# Fitting an antibody Fv to an acidic surface of a GspF domain protein

An acidic surface with hydrophobic side chains among its carboxylates poses a chemical problem: a binder has to cover the nonpolar parts without stripping water from charges it cannot pair. The site studied here, formed by helices and the C-terminal tail of a type II secretion system protein GspF domain-containing protein from Lentisphaerota, was such a surface. All structures and binding outcomes came from computer modelling, and none was measured.

Target sequence: MNLPDKQQRNARFWRKFLRLTRGRVPVLRTLEVVAGEENDAAFRAVISSIKEAMEQGTSMSQALRKYPSEFSASVIELVGMAEKSGAWDEILREIVDGLSEGTFE

Starting Fv: VH: EVQLVESGGGLVQPKGSLKLSCAASGFFFKFHSMNWVRQAPGKGLEWVARIRIYSSNYVTYYADSVKDRFTISRDDSQSMLYLQMNNLKTEDTAMYYCVRYPKGYWGQGTSVTVSS VL: DIQMTQSPASLSASVGETVTITCRASGNIRNRLAWFQQKQGKSPQLLVYNANNLGDGVPSRFSGSGSGTQYSLKINSLQPEDFGSYYCQHLYSSSYTFGGGTKLEIK

The two are predicted to dock like this:
């Protein structure tokens, strides 16, 4: 997968995450839904691993750190900010825009 | 809404120096690489410099025409982008724009004139 | 550094016509290409990013296409407000070079 294709897949993941979060879907259910819709088996396994870590009490930002090839330090910090502030809608929009724009790379 | 406001342009003599500023608002500035672009009167657009973000160690890139004379920098705590321009030449005369890519948020520009 | 060769340098067309502007990159830019419109005396405005994504509020008569080293901007049903200059720019890797521009004049 070349850089634009991987970046587009990651942007789609976060767009789905944003949509479901705005629909008040709990985060673990959101991860389950997005994993079920993901066609790339390797990335689906990543999403499932994040969900499992969070079920065991790991924060989402900390779970993302296990996959630095999938989630940049900027994305991880933004997720940490959302966890601390509760401003998920604003921060997920920033993540989606940044990935679509390529600014985190 | 994203806003970028350039300032610091003016008239300067050849071999002089000038520092441009860009005030950013409406987005999380520290997470976006930033650029300067210029346009000489009647000419096309020329990319000048880029600075990456903190997680990429603020790596900088410059057009060959300005390398070793211009320095791009940023202050993430104040959401400010800067361009220090030294040893200015008449061919540096241009409108200078602060730009966030790829959706291309542009300021209105600040004018620099290098003339004897 | 990747060079962008944009053509044509100038173009004259009538309202209602369809025009196409092209950019060739000297190396693969992985669809990291943007198109901008600039009206005289104004800052450039985004038309297309990532080769084929339309910017917010941009009329659907604009479209971008291409991949690898070859990219195009198409303007269907040309309107009087479309006159001005058009630039491609690659946003791949380190430097972000522009094409030379296309001045579109409407008859």
């Amino acid at each position: 997968m070349n850089l634009p294709d991987k970046q587009q897949r990651n942007a789609r993941f976060w767009r789905k995450f944003l949509r479901l979060t705005r629909g008040r879907v709990p985060v673990l259910r959101t991860l389950e839904v997005v994993a079920g819709e993901e066609n790339d088996a390797a990335f689906r396994a990543v999403i499932s691993s994040i969900k499992e870590a969070m079920e065991q009490g790991t924060s989402m930002s900390q779970a993302l750190r296990k996959y630095p090839s999938e989630f940049s330090a900027s994305v991880i910090e933004l997720v940490g900010m959302a966890e601390k502030s509760g401003a998920w809608d604003e921060i997920l929009r920033e993540i989606v825009d940044g990935l679509s724009e390529g600014t985190f790379e | 809404e994203v806003q970028l406001v350039e300032s610091g342009g003016g008239l300067v003599q050849p071999k002089g120096s000038l520092k441009l500023s860009c005030a950013a608002s409406g987005f999380f500035f520290k997470f976006h690489s930033m650029n300067w672009v210029r346009q000489a009167p009647g000419k096309g657009l020329e990319w000048v410099a880029r600075i990456r973000i903190y997680s990429s160690n603020y790596v900088t890139y410059y057009a060959d025409s300005v390398k070793d004379r211009f320095t791009i920098s940023r202050d993430d705590s104040q959401s400010m982008l800067y361009l220090q321009m030294n040893n200015l030449k008449t061919e540096d005369t241009a409108m200078y724009y602060c730009v966030r890519y790829p959706k291309g948020y542009w300021g209105q520009g600040t004018s620099v004139t290098v003339s004897s | 550094d990747i060079q962008m060769t944009q053509s044509p340098a100038s173009l004259s067309a009538s309202v209602g016509e369809t025009v196409t502007i092209t950019c060739r990159a000297s190396g693969n830019i992985r669809n990291r290409l943007a198109w901008f419109q600039q009206k005289q005396g104004k800052s450039p405005q985004l038309l297309v990013y990532n080769a084929n994504n339309l910017g917010d509020g941009v009329p659907s008569r604009f479209s971008g296409s291409g991949s690898g080293t070859q990219y195009s901007l198409k303007i269907n049903s040309l309107q009087p407000e479309d006159f001005g200059s058009y630039y491609c720019q690659h946003l791949y890797s380190s430097s972000y070079t522009f094409g030379g521009g296309t001045k579109l004049e409407i008859k």

Residues were numbered sequentially along each chain, without an antibody numbering scheme. Binder residues carry the label VH or VL, and unlabelled residues belong to the target. Each candidate was built from and compared with the reference, the best design up to that point.

## CDR-H1 and the light-chain flank

The first candidate carried VH H32Y. VH His32 had rested against Glu94 and Thr103 and hydrogen-bonded to both. The candidate ranked worse, and the starting Fv remained the reference. No reliable complex emerged, so the tyrosine's contacts were unknown, although the larger ring may have been hard to accommodate.

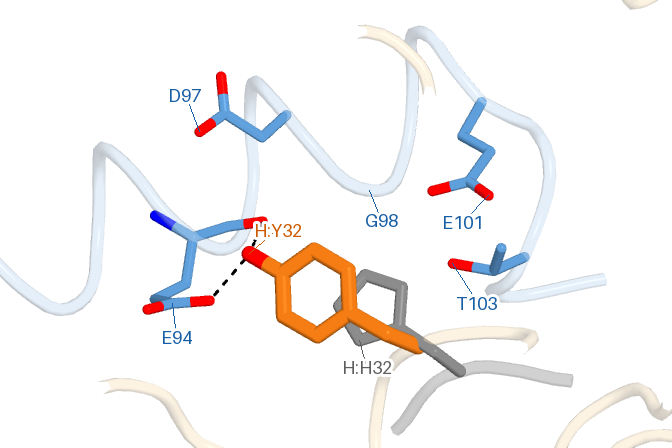
VH H32Y near Glu94, Glu101 and Thr103, with the old side chain gray, the new one orange and target residues blue. Throughout, dashed lines are the polar contacts of just the one model drawn; the text counts only contacts that most of the models share.

VL R32G/G55A changed an arginine that hydrogen-bonded to Gln7 and the Glu101 backbone, along with a glycine that had no consistent target contact. The pair was predicted to be damaging and was dropped. The binder could not be placed with certainty. Loss of the arginine's bonds was a plausible cause, but neither mutation was tested alone.

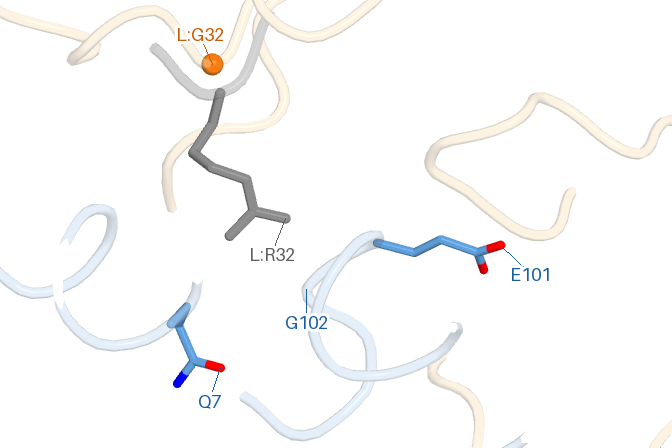
VL R32G with Gln7, Glu101 and Gly102.

In VH F27Y/F31M, VH Phe27 had only grazed Glu94, whereas VH Phe31 had lain across Ser74, Glu77, Leu78, Met81 and Phe104. The result was a predicted loss, and the reference stood. The modelled complex was too uncertain to read. The broad footprint of VH Phe31 made its replacement the likelier cause, without proving it.

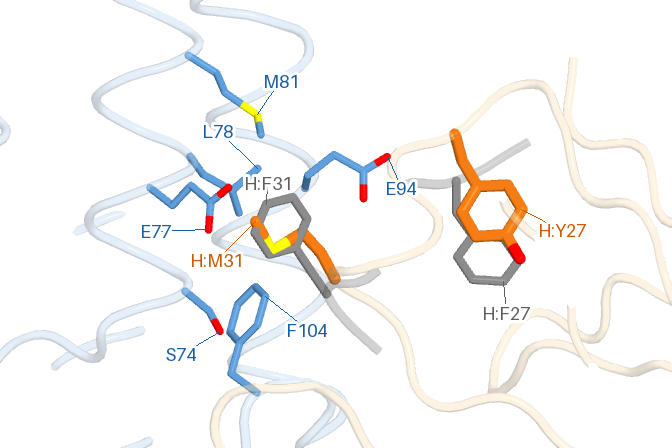
VH F27Y/F31M with Ser74, Glu77, Leu78, Met81, Glu94 and Phe104.

## The C-terminal tail and the Glu77 helix

VH S56K replaced a CDR-H2 serine that made no regular contact with the target. It was predicted to be advantageous and became the reference. The lysine lay against the terminal Glu105, while VL Arg32 lost its bond to Gln7. No salt bridge was seen, but extra reach and a positive charge probably suited the acidic chain end.

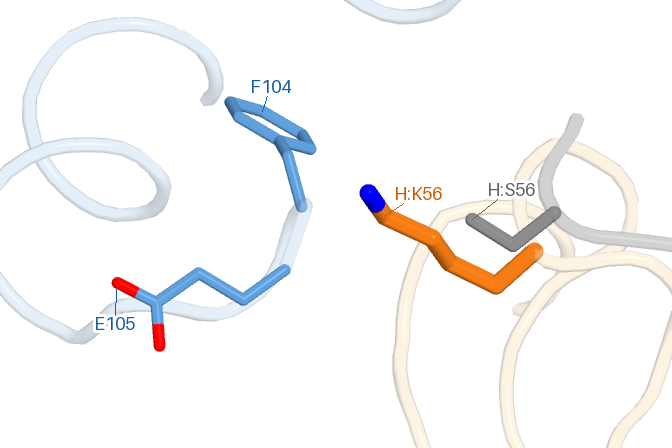
VH S56K beside Phe104 and Glu105.

VH K30G removed the lysine that formed a salt bridge with Glu77. This candidate ranked worse and was set aside. It gave no trustworthy structure. Glycine cannot pair with a carboxylate and also loosens a loop, and either effect could have mattered.

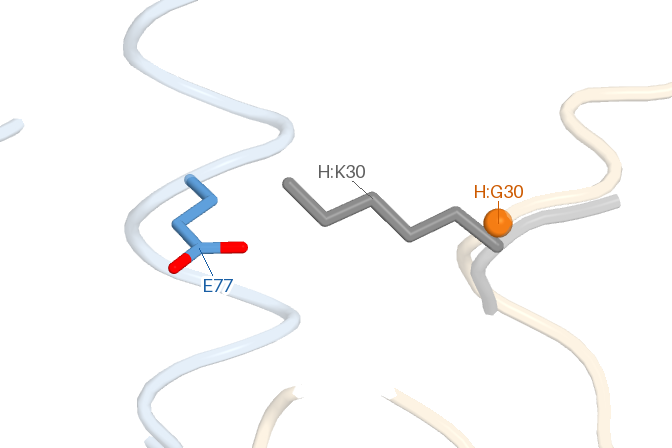
VH K30G and Glu77.

VL N50D altered a CDR-L2 asparagine that by then only brushed Ser100. A predicted gain made it the new reference. The aspartate was just as marginal at Ser100, but elsewhere the backbones of VH Phe31 and VH Ser33 gained hydrogen bonds to Thr103, and VH His32 gained one to Glu101. Local contacts did not explain the result, which may have reflected a small shift in how the Fv sat.

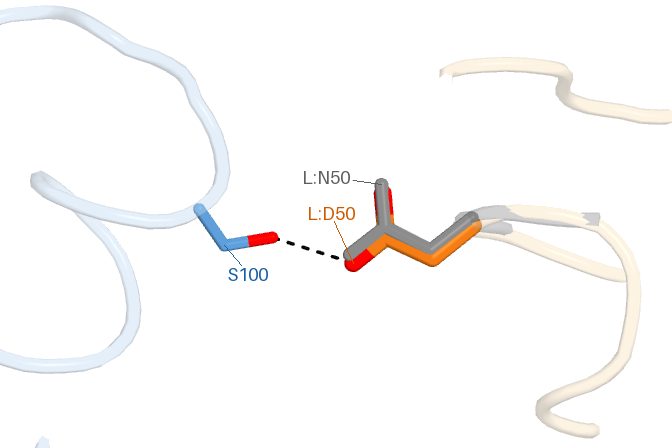
VL N50D near Ser100, with the old binder overlaid on the new pose.

VH H32S/S55H came next. VH His32 had been hydrogen-bonding to Glu94 and Glu101, and VH Ser55 to Ser74. The candidate ranked better, and both mutations were carried forward. VH Ser32 made only slight contact with Glu94 and Thr103, while VH His55 covered Ala73 and Ser74 and hydrogen-bonded to Glu77, a bond that VH Tyr54 lost.

Around Thr103, the backbone bonds from VH Phe31 and VH Ser33 gave way to contact with VH Ile53 and a bond from VH Arg52 to the target backbone. VH Arg100 also gained a salt bridge with Glu94. The smaller serine may have made room while the new histidine extended the interface, but their contributions could not be separated.

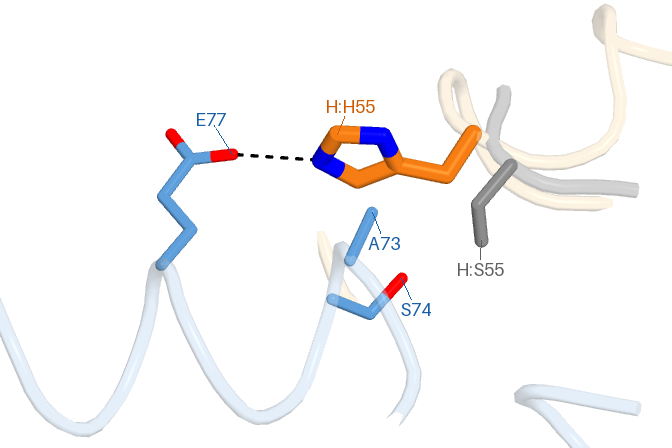
VH S55H with Ala73, Ser74 and Glu77.

VH S33T/VL Y96L replaced a serine at the fringe of Glu101 and Thr103 and a tyrosine hydrogen-bonded to Glu101. The pair was predicted to be tolerated, with no advantage, so the reference was kept. The threonine skimmed Thr103, and the leucine had no lasting target contact. A few other contacts lapsed, including a VH Phe28 backbone bond to Glu94. The tyrosine's bond appeared dispensable, at least in this combination.

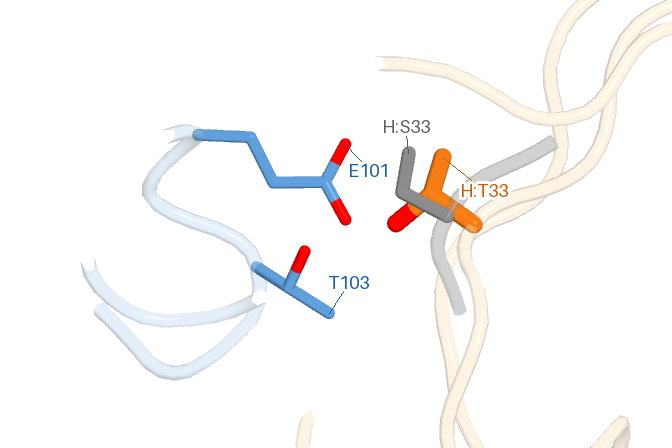
VH S33T near Glu101 and Thr103.

## The surface around Phe104 and its margins

VH I53N put an amide in place of the isoleucine that sat against Thr103 and Phe104. A large predicted loss ruled it out. The asparagine hydrogen-bonded to Ser74 instead, and VH Arg52 lost its bond to the Gly102 backbone. New contacts, including a restored bond from VH Tyr54 to Glu77, apparently could not make up for the missing nonpolar cover over the tail.

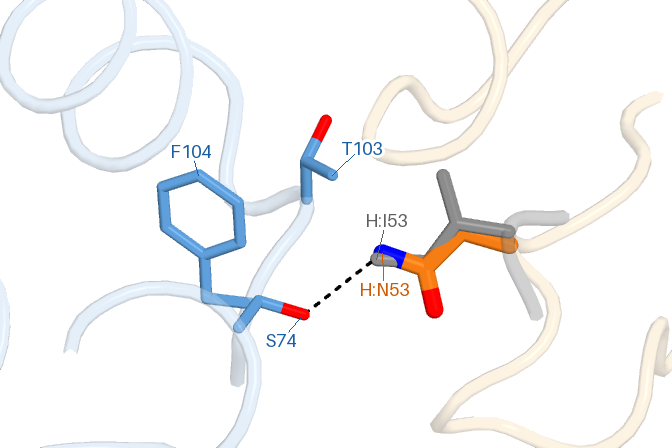
VH I53N with Ser74, Thr103 and Phe104.

VH F31M/P102K changed the phenylalanine lying on Ser74, Glu77, Leu78 and Met81, and a CDR-H3 proline in contact with Asp97 and Glu101. It ranked far worse and was discarded. The lysine kept the proline's partners, but the methionine no longer reached Met81, and hydrogen bonds from the VH Phe28 backbone and VL Tyr96 disappeared. A flexible chain may have filled this patch less well than a flat ring, though this candidate alone could not assign the cause.

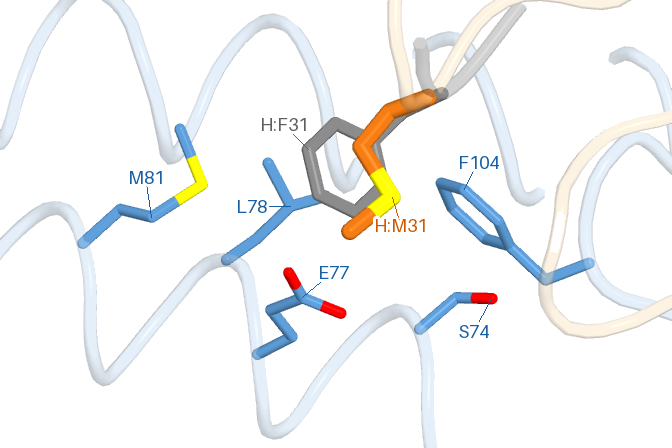
VH F31M with Ser74, Glu77, Leu78, Met81 and Phe104.

VL R30N exchanged a CDR-L1 arginine that had no persistent target contact in this reference. The ranking was essentially unchanged, and the mutation was not kept. The asparagine likewise found no partner, and VL Arg32 lost its bond to the Glu101 backbone. This edge of the interface seemed to contribute little.

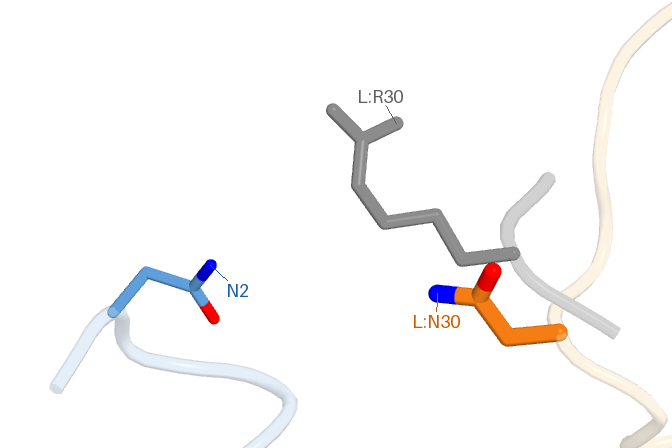
VL R30N and Asn2.

VH K30R offered a different cation in place of the lysine paired with Glu77. It was predicted to be tolerated but brought no gain, leaving the reference as it was. Arginine preserved the salt bridge, although the bond from VL Arg32 to the Glu101 backbone again lapsed. Taken with the glycine result, this suggested that a long, positive side chain mattered more than its exact shape.

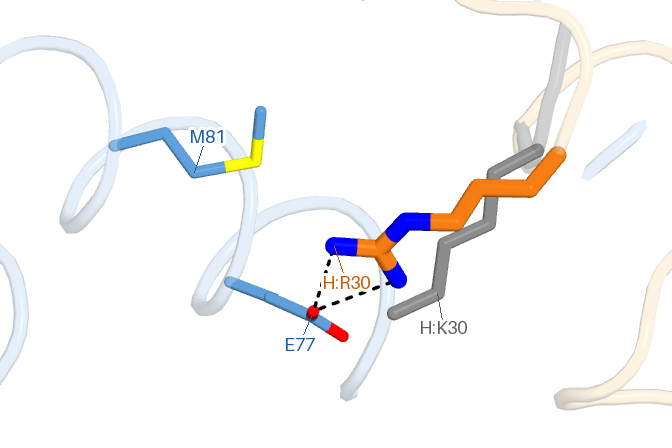
VH K30R with Glu77 and Met81.

VH I53D/H55Y replaced both the isoleucine on Thr103 and Phe104 and the histidine that covered Ala73 and Ser74 and bonded to Glu77. The combination was predicted to be severely damaging and was rejected. No dependable binding geometry was obtained. A carboxylate at a nonpolar contact on an acidic surface would be expected to cost affinity, in line with the asparagine result, but the tyrosine could also have contributed.

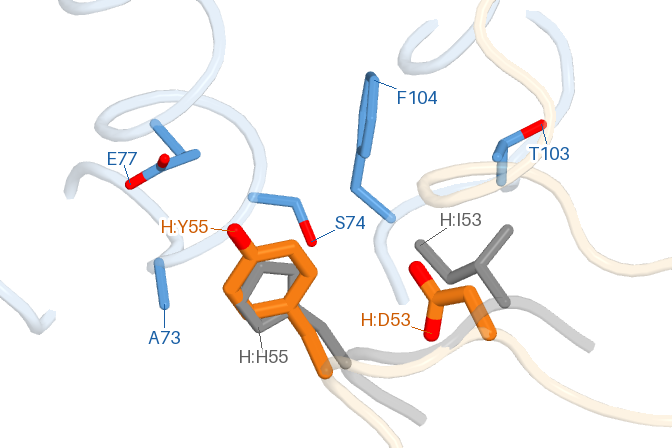
VH I53D/H55Y with Ala73, Ser74, Glu77, Thr103 and Phe104.

## CDR-H3 and the neighboring heavy-chain loops

VH P102K was then tried alone, replacing the proline against Asp97 and Glu101. It ranked about level with the reference and was not adopted. The lysine formed a salt bridge with Glu94 and still touched Glu101, but hydrogen bonds from the VH Phe28 backbone, VH Arg52 and VL Asp50 were lost, perhaps cancelling the benefit. This pointed to VH F31M as the main liability in the earlier VH F31M/P102K pair.

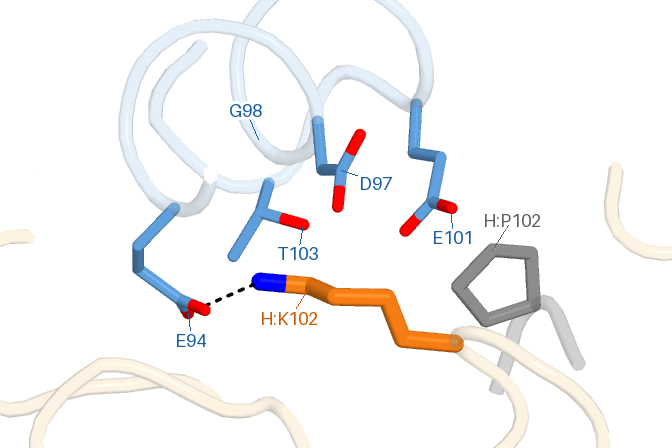
VH P102K near Glu94, Asp97 and Glu101, with the old binder overlaid on the new pose.

VH F31V substituted a small branched side chain for the ring spanning Ser74, Glu77, Leu78 and Met81. The predicted loss was large, and the phenylalanine stayed. Valine reached only Leu78. As with methionine, hydrophobic character alone seemed insufficient without the breadth of the ring.

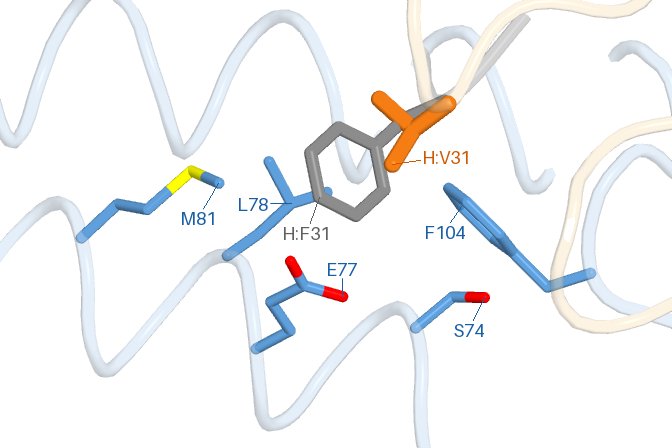
VH F31V with Ser74, Glu77, Leu78, Met81 and Phe104.

VH Y101L changed a CDR-H3 tyrosine that leaned on Glu101. It was predicted to be advantageous and took over as the reference. The leucine hardly met Glu101, which instead gained a salt bridge with VH Arg100 and lost its bond to VL Tyr96. VH Pro102 also lost contact with Asp97. Removing the ring may have let the glutamate settle against a charged partner.

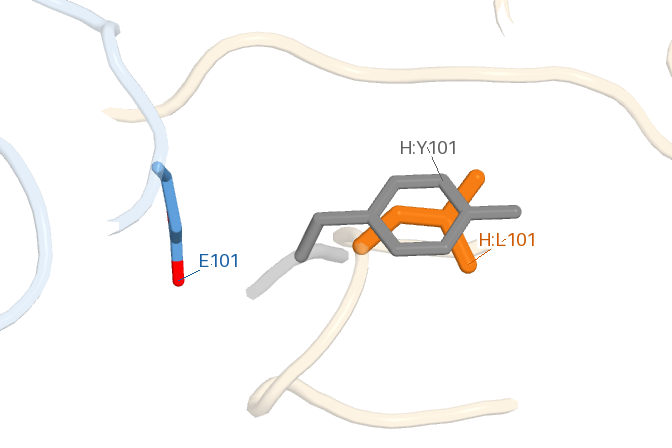
VH Y101L beside Glu101.

VH R100I replaced that arginine, which now formed salt bridges with Glu94 and Glu101 and also lay against the latter. The candidate ranked far worse and was abandoned. The isoleucine made no sustained target contact, and the Fv bound in a different modelled pose. The arginine's charge pairing had probably helped to set the orientation.

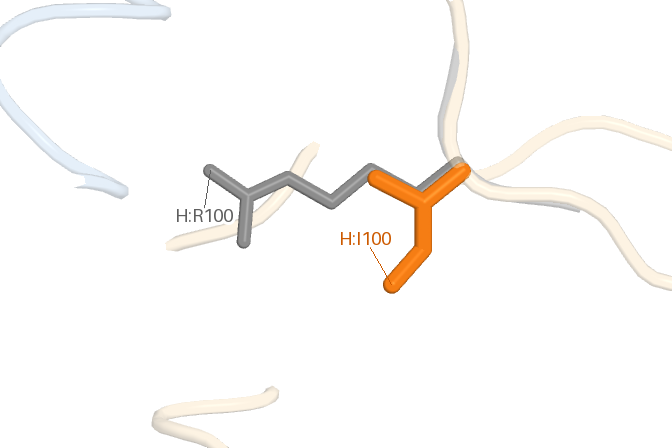
VH R100I, with the old binder overlaid on the new pose and no target residue close enough to be drawn.

VH K30R/R52K swapped the cations at two positions: the lysine paired with Glu77, and the arginine hydrogen-bonded to the backbone of Gly102 and Thr103. The outcome was a large predicted loss, and the reference held. VH Arg30 kept the salt bridge. VH Lys52 touched Thr103 and bonded to the backbone of Gly102 and Glu105, but VH Ile53 came away from Thr103 and Phe104, and VH His55 from Ala73. New contacts from VH Ser33 and VH Tyr54 evidently did not compensate.

Because VH K30R had been neutral on an earlier reference, VH R52K was the likelier cause. The guanidinium group may have held the tail where the isoleucine could cover it.

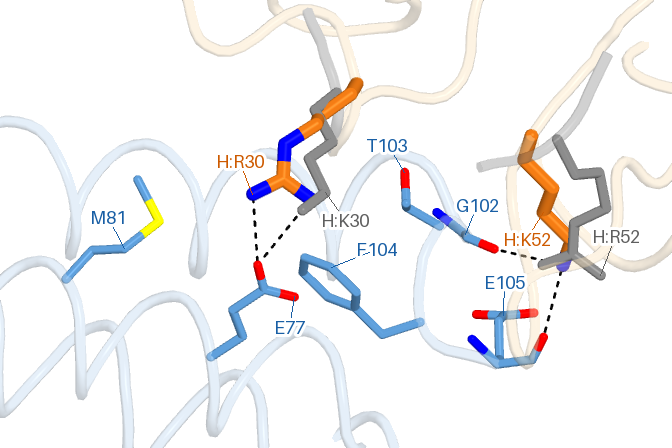
VH K30R/R52K with Glu77, Met81 and the tail from Gly102 to Glu105.

## The interface as a whole

The best design combined VH H32S/S55H/S56K/Y101L with VL N50D. It ranked far better than the starting Fv, and its interface was predicted with confidence.

Final Fv: VH: EVQLVESGGGLVQPKGSLKLSCAASGFFFKFSSMNWVRQAPGKGLEWVARIRIYHKNYVTYYADSVKDRFTISRDDSQSMLYLQMNNLKTEDTAMYYCVRLPKGYWGQGTSVTVSS VL: DIQMTQSPASLSASVGETVTITCRASGNIRNRLAWFQQKQGKSPQLLVYDANNLGDGVPSRFSGSGSGTQYSLKINSLQPEDFGSYYCQHLYSSSYTFGGGTKLEIK

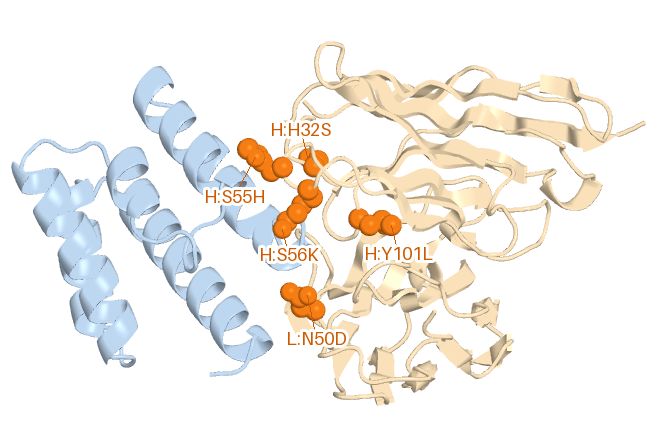
The whole final complex, with the target pale blue, the binder pale orange and side chains that differ from the start as orange spheres.

The predictions favored well-fitted nonpolar contacts with cations around them. VH Phe31 supplied a broad aromatic ring over Leu78 and Met81, and VH Ile53 a hydrophobic side chain against Thr103 and Phe104. VH Phe28 covered Met81, Glu90, Ile91 and Glu94, although it was never varied.

Among the charges, the predictions favored arginine at VH position 100 for Glu94 and Glu101, lysine or arginine at VH 30 for Glu77, and lysine at VH 56 beside Glu105. VH Lys103, also untested, paired with Asp97. Arginine appeared preferable at VH 52, where it bonded to the tail's backbone. Serine at VH 32 together with histidine at VH 55, leucine at VH 101 and aspartate at VL 50 were also favored, the last without a clear local reason.

The changes to avoid, according to these predictions, were a smaller or nonaromatic residue at VH 31, a polar one at VH 53, tyrosine at VH 32, and removal of the cation at VH 30 or VH 100. An added hydrogen bond or salt bridge was no assurance of a predicted gain when it came at the expense of existing contacts.